# Learning from edits to a minibinder against the AadA C-terminal domain

The target is the adenylyltransferase AadA C-terminal domain-containing protein from Micrococcales.

Target sequence: MSEPERDPDVVILLATALASHRVLHGAALDTLVTDVPFALLKDAQLAALPALVDDLDGEPRNVLLTLARALHTVETGAIVAKDQAAAVAARRVDPAGADLLLAAAREYLGEGQVDWDRESSQVSSLAQSLITLIQRTSAEA

Starting binder sequence: MFLFYLIRIRVRLRPRVRRRVIFGLARVLFRRVLRRLGRRGRPDVESRSPPSDSDYSNVFARARRGGRVVIYIFRIEID

Predicted complex (target, then binder):
Amino acid sequence: MSEPERDPDVVILLATALASHRVLHGAALDTLVTDVPFALLKDAQLAALPALVDDLDGEPRNVLLTLARALHTVETGAIVAKDQAAAVAARRVDPAGADLLLAAAREYLGEGQVDWDRESSQVSSLAQSLITLIQRTSAEA
Amino acid sequence: MFLFYLIRIRVRLRPRVRRRVIFGLARVLFRRVLRRLGRRGRPDVESRSPPSDSDYSNVFARARRGGRVVIYIFRIEID
């Protein structure tokens, strides 16, 4: 449970830091620590899914964008910006889900608003589609 | 005399897990830095979250050996 290197949230945060930190002083992070192995990162993404499902109703934008990023990560090993991940994931879901995901990304960037209460059924459908894709992609290795 | 590292990480962490995850990251990073420096023993880890609305936290880790003080500063911006 227990050790920080086994905590899925710590694993994901470390991988995010290795991918996107800015050095303000001292050495770059990758000269101090090794990369997070791809298999470990995939396991961490899968382990994080139940907590994301629990948060869906309260934080639909954040959860959907995080799921889009998780899909990209299990496919490629890379962690990219949430709006970039959303654009890629939009090609993998039905048109209504794609429109919602892209609208979520625009709201995240401050470029619009989503009526999340009105969209609640589509939020659930999109989240399930993304979770299914993450699980299938991770199983295909 | 002081050695420190300052990095900026932009992440969104759920409030419920924020303290645990930041502390866990600091422990992982500090352990790795101490191994690179050849130090033994358990590192002292001190984590502080800013009380501001700026959505980031400063994390401090300290280690002592041979009378030297090594200070590591990790700035984590929470989005």
């Amino acid at each position: 449970m227990s050790e920080p290197e086994r905590d899925p949230d710590v694993v994901i945060l470390l991988a995010t830091a290795l991918a996107s930190h800015r050095v303000l002083h001292g050495a770059a992070l990758d000269t101090l620590v090794t990369d997070v192995p791809f298999a470990l990162l995939k396991d961490a993404q899968l382990a994080a899914l139940p907590a994301l499902v629990d948060d869906l109703d309260g934080e639909p934008r954040n959860v959907l964008l995080t799921l889009a990023r998780a899909l990209h990560t299990v496919e490629t090993g890379a962690i990219v910006a949430k709006d970039q991940a959303a654009a890629v994931a939009a090609r993998r879901v039905d048109p209504a889900g794609a429109d919602l995901l892209l609208a979520a990304a625009r709201e995240y960037l401050g470029e619009g608003q989503v009526d999340w209460d009105r969209e609640s059924s589509q939020v659930s459908s999109l989240a399930q589609s993304l979770i299914t894709l993450i699980q299938r992609t991770s199983a295909e290795a | 005399m002081f050695l420190f590292y300052l990095i900026r990480i932009r992440v969104r962490l759920r409030p419920r897990v924020r303290r645990r995850v930041i502390f866990g990251l600091a422990r992982v990073l500090f352990r790795r830095v101490l191994r690179r420096l050849g130090r033994r023993g358990r590192p002292d880890v001190e984590s502080r979250s800013p009380p501001s609305d700026s959505d980031y936290s400063n994390v401090f880790a300290r280690a002592r050996r041979g009378g030297r003080v090594v200070i590591y500063i990790f700035r984590i911006e929470i989005d």

Every structure and every binding effect described here was computed, and none was measured in an experiment.

## 1. R14Y and R36K

The first mutant combined R14Y, in a loop of the binder, with R36K, in its first helix, and predicted affinity decreased. In the starting design, binder Arg14 formed a salt bridge with target Asp55. Binder Arg36 hydrogen-bonded through its side chain to the backbone of target Thr31 and packed against Thr31 and Leu32. The mutant's placement was too uncertain to read new contacts. One plausible factor is that tyrosine, being uncharged, cannot replace the salt bridge, but the two edits were not separated. The starting design remained the current lead.

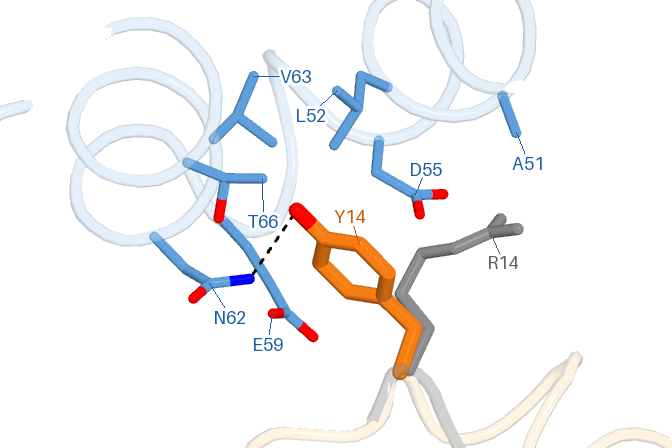
Close-up of R14Y near target residues Asp55, Glu59 and Asn62, with the old side chain in gray, the new one in orange and the target in blue. Dashes in these pictures mark polar contacts in a single prediction; some don't hold up in repeat predictions, and the text doesn't count them.

## 2. R20Y and R36I

Both edits in this mutant, R20Y and R36I, lay in the binder's first helix. Predicted affinity decreased again. Arg20 had made salt bridges with target Asp7 and Asp9, while Arg36 had held the Thr31 backbone and packed on Thr31 and Leu32. No dependable pose emerged for the replacements. Both edits removed a positive charge, which probably hurt most beside the two aspartates, though the pair cannot be untangled. The current lead did not change.

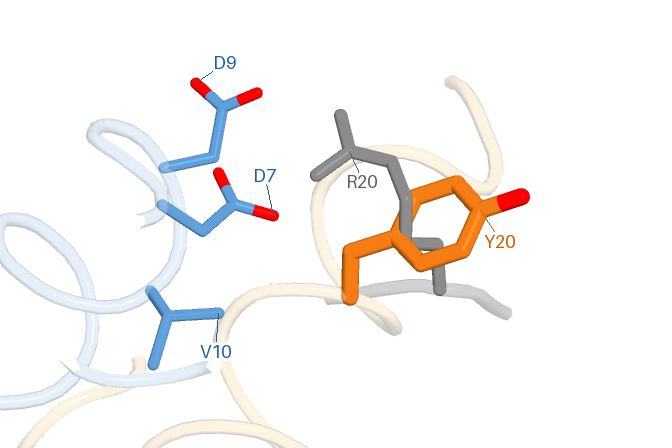
Close-up of R20Y, laid onto the earlier design's pose, near target residues Asp7, Asp9 and Val10.

## 3. R12P, L13I and V21L

Here R12P and L13I changed neighboring loop residues, and V21L changed the first helix. The outcome was a decrease in predicted affinity. Arg12 had formed a salt bridge with target Glu59 and packed on Asn62; Val21 had packed on Asp9, Val10 and Leu13. Leu13 of the binder had no steady contact to lose. The new contacts could not be modelled with confidence. Proline's lack of charge may have contributed, since it cannot pair with Glu59, but any of the three edits could be responsible. The lead stayed in place.

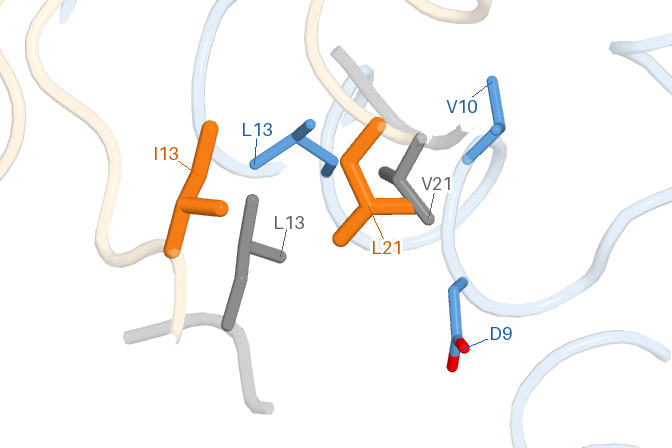
Close-up of V21L and L13I near target residues Asp9, Val10 and Leu13.

## 4. V21T

This mutant carried a single edit, V21T, in the first helix, and predicted affinity decreased. Val21 of the binder sat against target Asp9, Val10 and Leu13. Threonine is close to valine in size but carries a hydroxyl group, so the likeliest reason is that a more polar side chain suits the contact with Val10 and Leu13 less well. That remains an inference, because the threonine's own contacts were not reliably placed. The lead kept Val21.

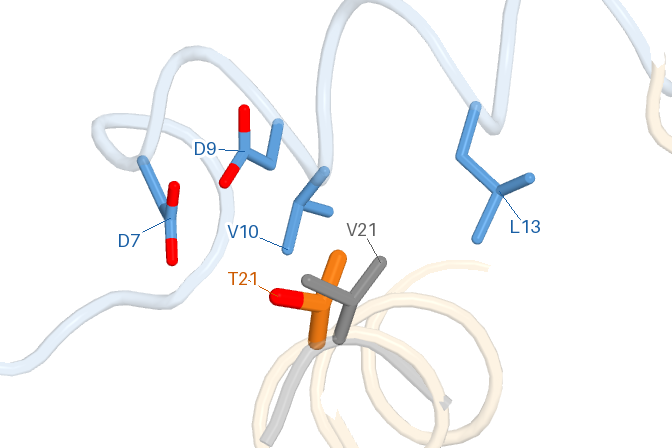
Close-up of V21T near target residues Asp7, Asp9, Val10 and Leu13.

## 5. R36E

R36E, again in the first helix, was tested alone. Predicted affinity decreased. Arg36 had used its side chain to hydrogen-bond to the backbone of target Thr31, while packing on Thr31 and Leu32. Glutamate is shorter and reverses the charge, and probably could not reproduce that combination, although its modelled position was uncertain. With no partner edit to share the blame, this result points to position 36 itself. Arg36 stayed in the lead.

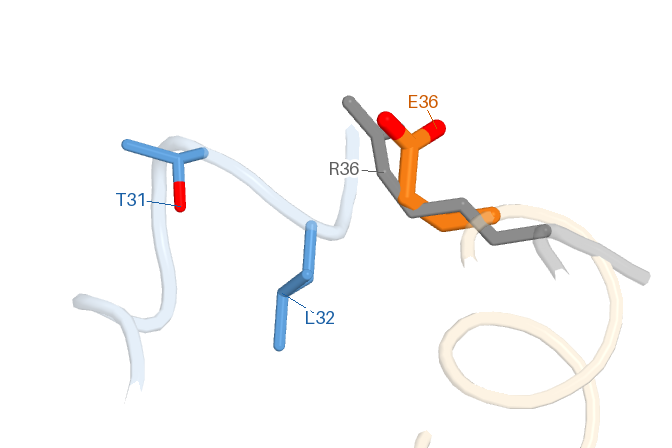
Close-up of R36E near target residues Thr31 and Leu32.

## 6. L25F

With L25F, one edit in the middle of the first helix, predicted affinity increased. Leu25 had packed on target Leu13 and Leu14. Phe25 kept both contacts and added Ala17, and elsewhere binder Arg14 now packed on Asp55 as well. The larger, nonpolar aromatic ring probably covers more of this greasy patch. L25F was carried forward, making this mutant the current lead.

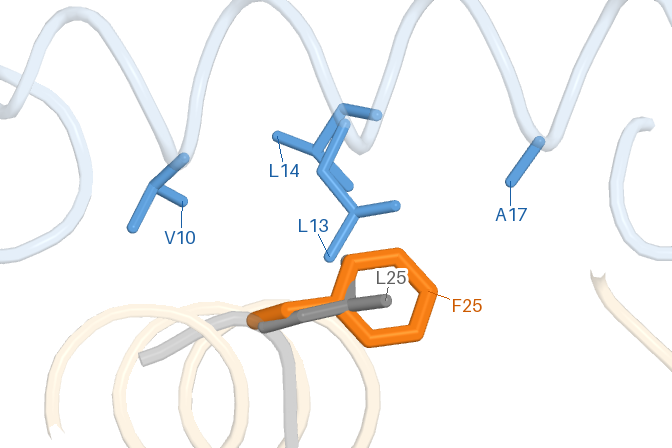
Close-up of L25F near target residues Val10, Leu13, Leu14 and Ala17.

## 7. I9M

I9M replaced a residue in the binder's first strand, and predicted affinity decreased by a large margin. Ile9 had packed on target Ala17. Methionine is also nonpolar, so a loss of hydrophobic character does not explain the drop. Its longer, more flexible side chain may fit poorly here, but no trustworthy pose was available to test that idea. Ile9 was retained.

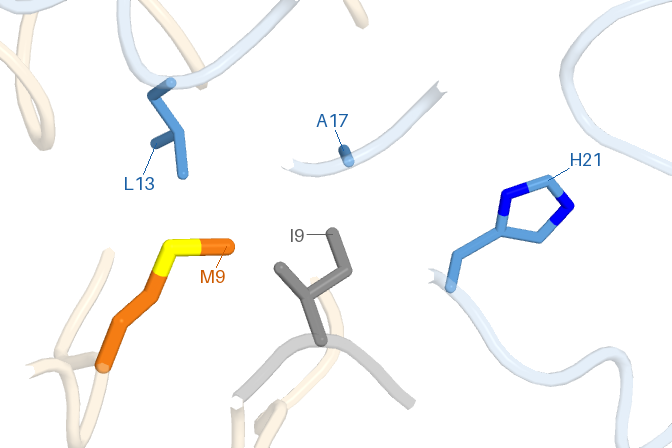
Close-up of I9M, laid onto the earlier design's pose, near target residues Leu13, Ala17 and His21.

## 8. R32Q

The next mutant had one edit, R32Q, in the first helix, and its predicted affinity increased. In the lead at that point, Arg32 packed on target Val33. Gln32 preserved this packing and gained a side-chain hydrogen bond to the backbone of Thr34. That added bond is a reasonable explanation, since glutamine's neutral amide is well suited to hydrogen bonding. R32Q joined L25F in the current lead.

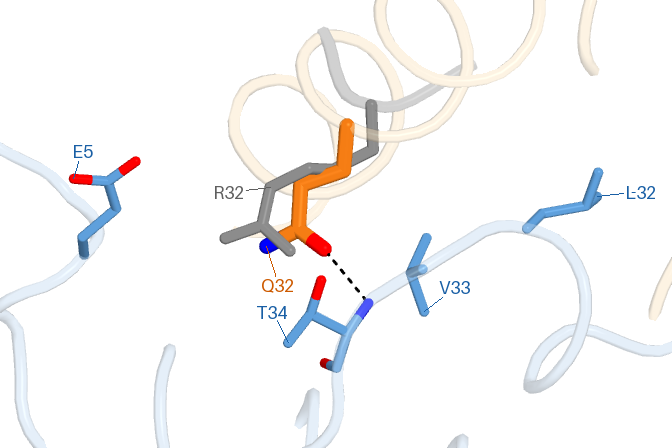
Close-up of R32Q near target residues Glu5, Leu32, Val33 and Thr34.

## 9. L6V

L6V, in the first strand, left predicted affinity essentially unchanged. Leu6 and Val6 made the same modelled contacts: backbone hydrogen bonds with target Leu24 and His25, plus packing on both residues. Valine is smaller but still nonpolar, which fits the neutral result. Without a gain, the edit was not adopted, and Leu6 stayed.

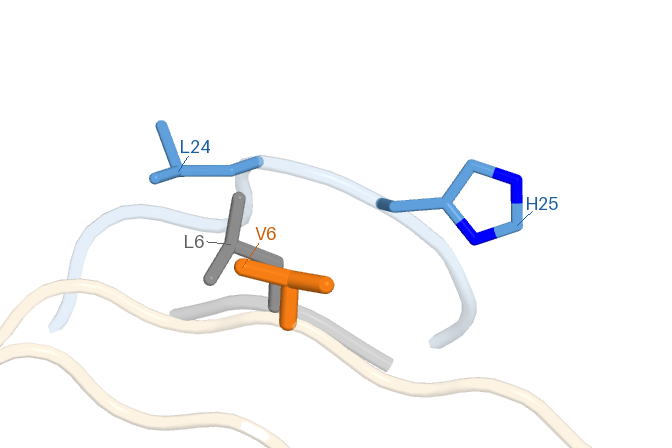
Close-up of L6V near target residues Leu24 and His25.

## 10. R8H

Two positions along the same strand, R8H made little difference: predicted affinity held steady. Arg8 paired with target Arg22 through backbone hydrogen bonds, packed on Arg22 and Leu24, and placed its positive charge close to that of Arg22. His8 kept the backbone pairing and the Leu24 contact but lost the packing on Arg22. Easing the clash of charges may have offset the lost packing. The lead kept Arg8.

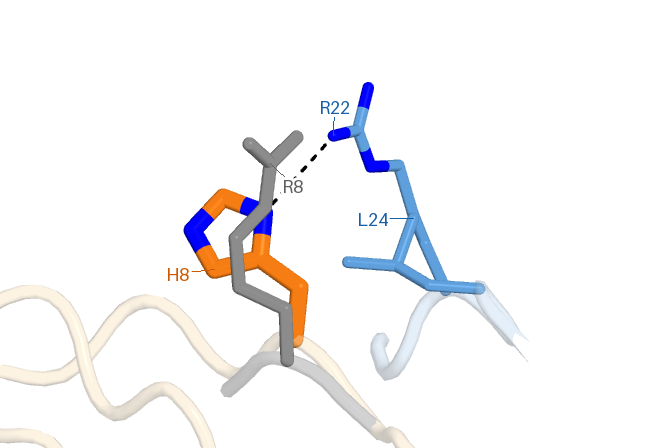
Close-up of R8H near target residues Arg22 and Leu24.

## 11. L6A, P15R and V28T

This mutant joined L6A in the first strand to P15R and V28T in the first helix. Predicted affinity increased. Ala6 kept the backbone hydrogen bonds with target Leu24 and His25 but, being smaller, packed only on Leu24. Arg15 came only marginally near Glu59, where Pro15 had made no steady contact. At position 28, contact with Pro4 and Glu5 gave way to contact with Glu5 and Leu14, and binder Ile9 newly reached His21. The contacts do not show which edit mattered. All three were carried forward into the new lead.

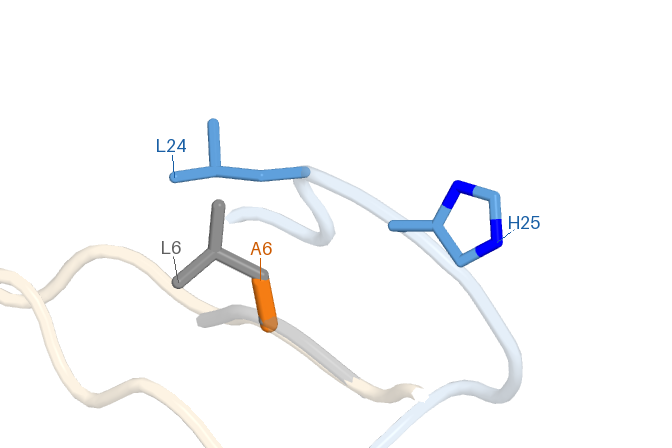
Close-up of L6A near target residues Leu24 and His25.

## 12. L3I, Y5H and R12P

L3I and Y5H altered the first strand, while R12P altered the following loop; together, they decreased predicted affinity. Position 3 had no steady target contact before or after. His5 kept Tyr5's packing on target Gly26, Ala27 and Leu32 and added a side-chain hydrogen bond to the Ala27 backbone. Pro12 gave up Asn62 for Arg69 and Lys82. Elsewhere, Val11 gained Thr16 and Ile9 lost His21. The extra hydrogen bond evidently did not compensate, but the cause cannot be assigned to one edit. None was kept.

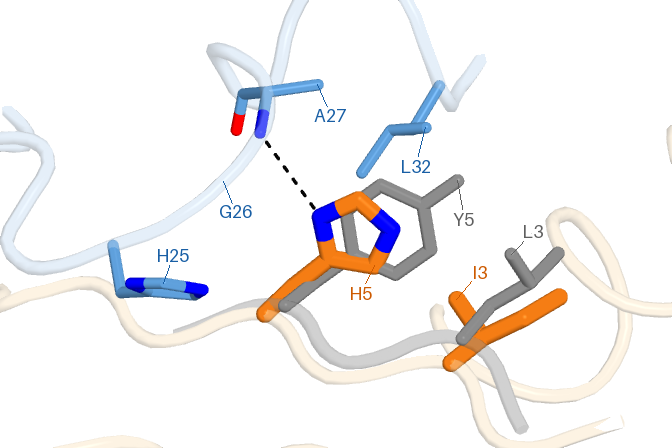
Close-up of Y5H and L3I near target residues His25, Gly26, Ala27 and Leu32.

## 13. V21A, G24E and L29F

Three first-helix edits, V21A, G24E and L29F, were combined, and predicted affinity decreased sharply. Val21 had packed on target Asp9, Val10 and Leu13; Gly24 had made slight contact with Pro4 and Val10; and binder Leu29 had packed on target Leu29. The replacements had no reliable pose. Alanine's smaller side chain probably fills less of the space at position 21, but the other two edits may have done as much harm. The current lead was unchanged.

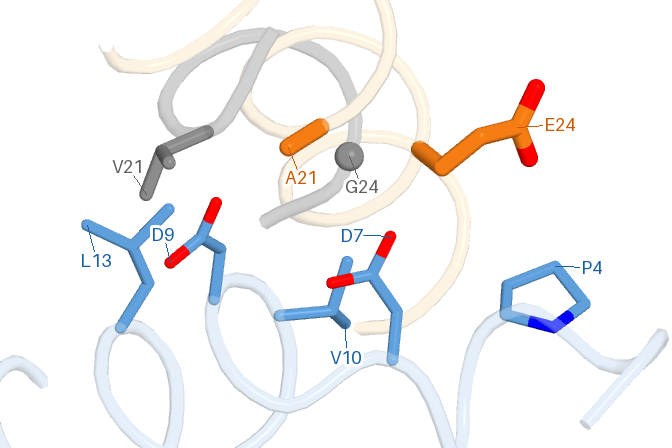
Close-up of V21A and G24E near target residues Pro4, Asp7, Asp9, Val10 and Leu13.

## 14. L3I and Y72F

L3I returned in this mutant, now beside Y72F in the binder's fourth strand, and predicted affinity increased. Position 3 again lacked steady contact with the target. Tyr72 had packed on target Leu32, whereas Phe72 packed on both Leu29 and Leu32. Losing the hydroxyl makes the ring less polar, which plausibly suits the two leucines, though L3I cannot be excluded as a contributor. Both edits entered the current lead.

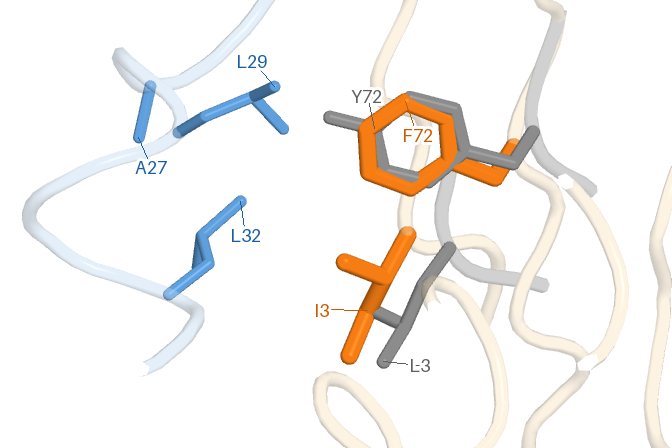
Close-up of Y72F and L3I near target residues Ala27, Leu29 and Leu32.

## 15. Y5H and R8E

Both edits here, Y5H and R8E, fell in the first strand, and predicted affinity decreased. His5 gained a side-chain hydrogen bond to the backbone of target Ala27 but lost packing on Gly26. Glu8 kept the backbone pairing with Arg22 and replaced a like-charge approach with a salt bridge. Yet Phe4 lost its backbone hydrogen bond to His25, and Ile9 lost contact with Leu13 and His21. Those losses may have outweighed the new salt bridge. The lead retained Tyr5 and Arg8.

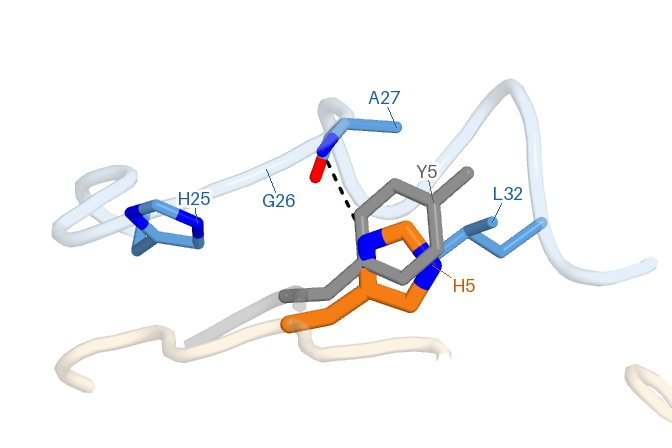
Close-up of Y5H near target residues His25, Gly26, Ala27 and Leu32.

## 16. F4D, R8E and I71V

F4D and R8E in the first strand were joined by I71V in the fourth, with a large decrease in predicted affinity. Phe4 had packed on target His25 and made a backbone hydrogen bond to it; Asp4 had only marginal contact with His25 and Gly26. Glu8 again formed a salt bridge with Arg22, and position 71 had no steady contact either way. Ala6 and Ile9 also lost packing. Replacing an aromatic ring with a small, charged side chain probably cost contact at His25, but the edits were not separated. None was adopted.

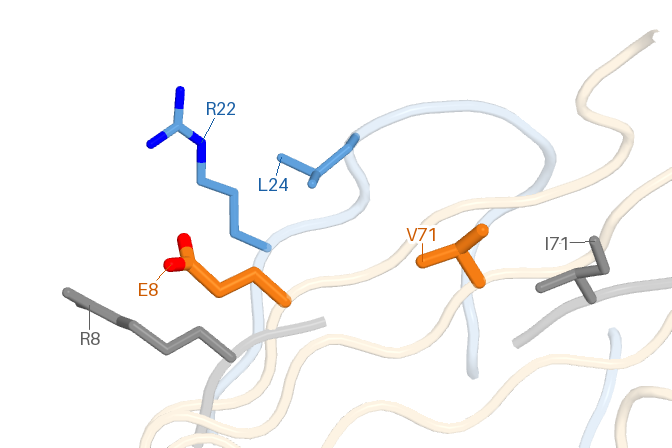
Close-up of R8E and I71V near target residues Arg22 and Leu24.

## 17. R12P, V21Q and V33I

R12P in the loop was combined with V21Q and V33I in the first helix, and the result was a large decrease in predicted affinity. The lead had a salt bridge from Arg12 to target Glu59, with packing on Asn62. Val21 packed on Asp9, Val10 and Leu13, and binder Val33 on Leu32. No new contact could be placed reliably. Glutamine's polarity is a likely mismatch for Val10 and Leu13, though its share of the loss is unknown. The lead stood.

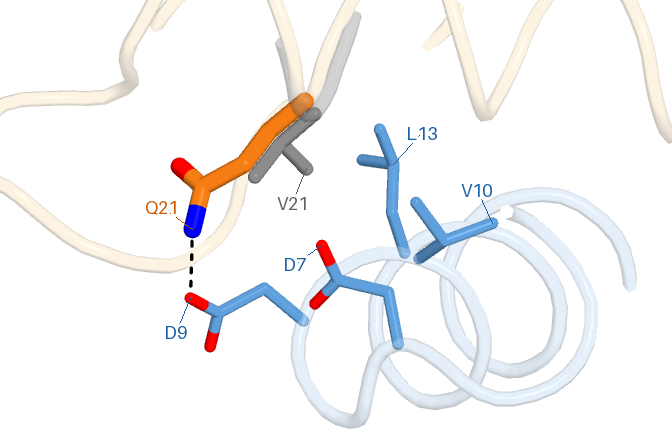
Close-up of V21Q near target residues Asp7, Asp9, Val10 and Leu13.

## 18. Y5H and I7L

In the first strand, Y5H was paired with I7L, and predicted affinity decreased. His5 kept all of Tyr5's packing and added the side-chain hydrogen bond to the Ala27 backbone. Leu7 kept target His21 and Leu29 and gained Val23. However, Ile9 lost Leu13 and His21, and Arg12 lost Asn62. Lost packing at those neighbors may explain the decline, but it is unclear which edit caused it. Tyr5 and Ile7 stayed in the lead.

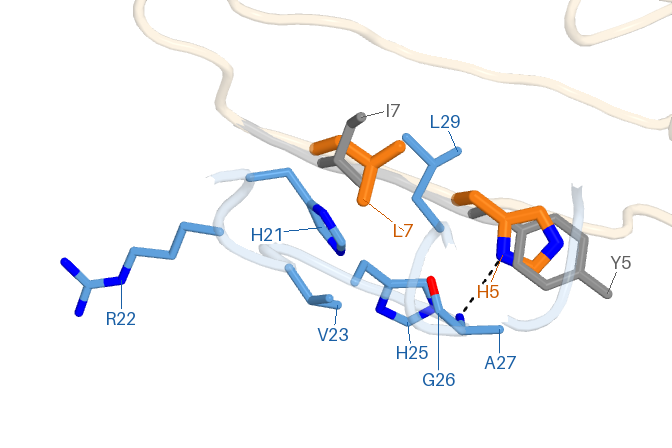
Close-up of I7L and Y5H near target residues His21, Val23, Gly26, Ala27 and Leu29.

## 19. F25Y

F25Y changed one residue in the first helix, and predicted affinity decreased greatly. Phe25 had packed on target Leu13, Leu14 and Ala17. Tyrosine keeps the aromatic ring but adds a hydroxyl group, and that polarity probably suits this nonpolar patch poorly. Its pose was not dependable enough to confirm the reason. Phe25 remained.

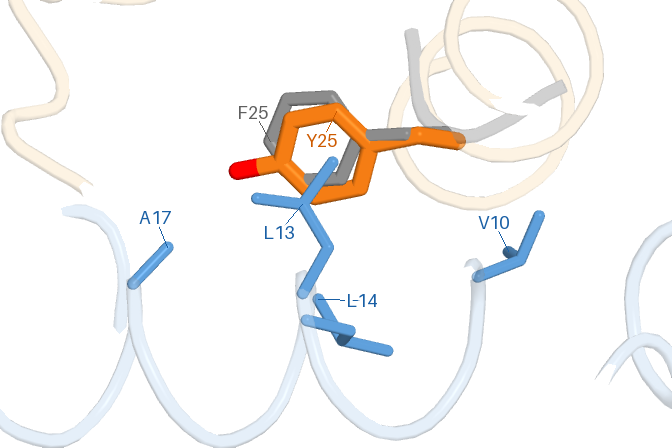
Close-up of F25Y near target residues Val10, Leu13, Leu14 and Ala17.

## The best design

The best design was the lead set by L3I and Y72F, which also carried L25F, R32Q, L6A, P15R and V28T. Its predicted affinity was far higher than that of the starting design.

Final binder sequence: MFIFYAIRIRVRLRRRVRRRVIFGFARTLFRQVLRRLGRRGRPDVESRSPPSDSDYSNVFARARRGGRVVIFIFRIEID

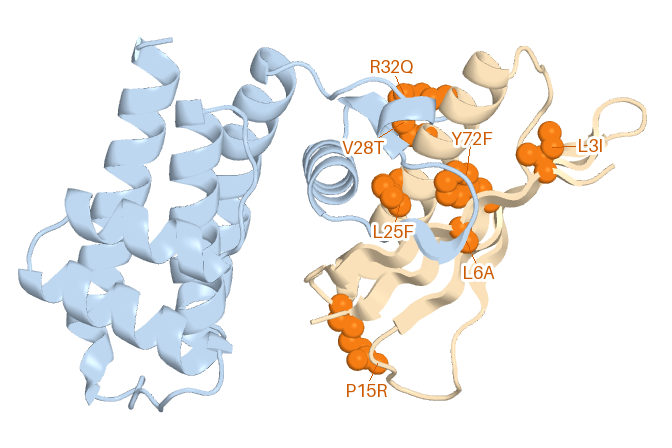
The whole final complex, with the target in pale blue, the binder in pale orange and the side chains that differ from the start as orange spheres.

## What this target wants from a binder

The predictions favor a nonpolar first helix face against target Val10, Leu13, Leu14 and Ala17. At position 25, phenylalanine outperformed both leucine and tyrosine in single-edit comparisons. At position 21, valine is the safest choice: threonine alone lowered predicted affinity, and leucine, alanine and glutamine appeared only in losing combinations.

Farther along the helix, Arg36 suits the Thr31 backbone and Leu32. Glutamate failed there alone, while lysine and isoleucine failed in combinations. Gln32 is favored for its contacts with Val33 and Thr34.

In the first strand, Ile9 should be kept, since methionine was strongly unfavorable. Position 6 tolerates valine and probably alanine, as its backbone pairing survives. Position 8 tolerates histidine, but glutamate appeared only in losing groups, despite its salt bridge with Arg22. Tyr5 and Phe4 are sensible to keep, though their replacements were never tested alone. Phenylalanine at position 72 looks favorable beside Leu29 and Leu32, with the same caution.

Around the edge, positive side chains suit the target's acids: Arg12 faces Glu59, Arg14 faces Asp55, and Arg20 faces Asp7 and Asp9. Removing them always accompanied a predicted loss, but never in isolation.

Above all, avoid polar groups in the leucine-rich patch, and avoid trading established packing for one new polar contact. These are predicted preferences; whether any of these designs truly binds is unknown.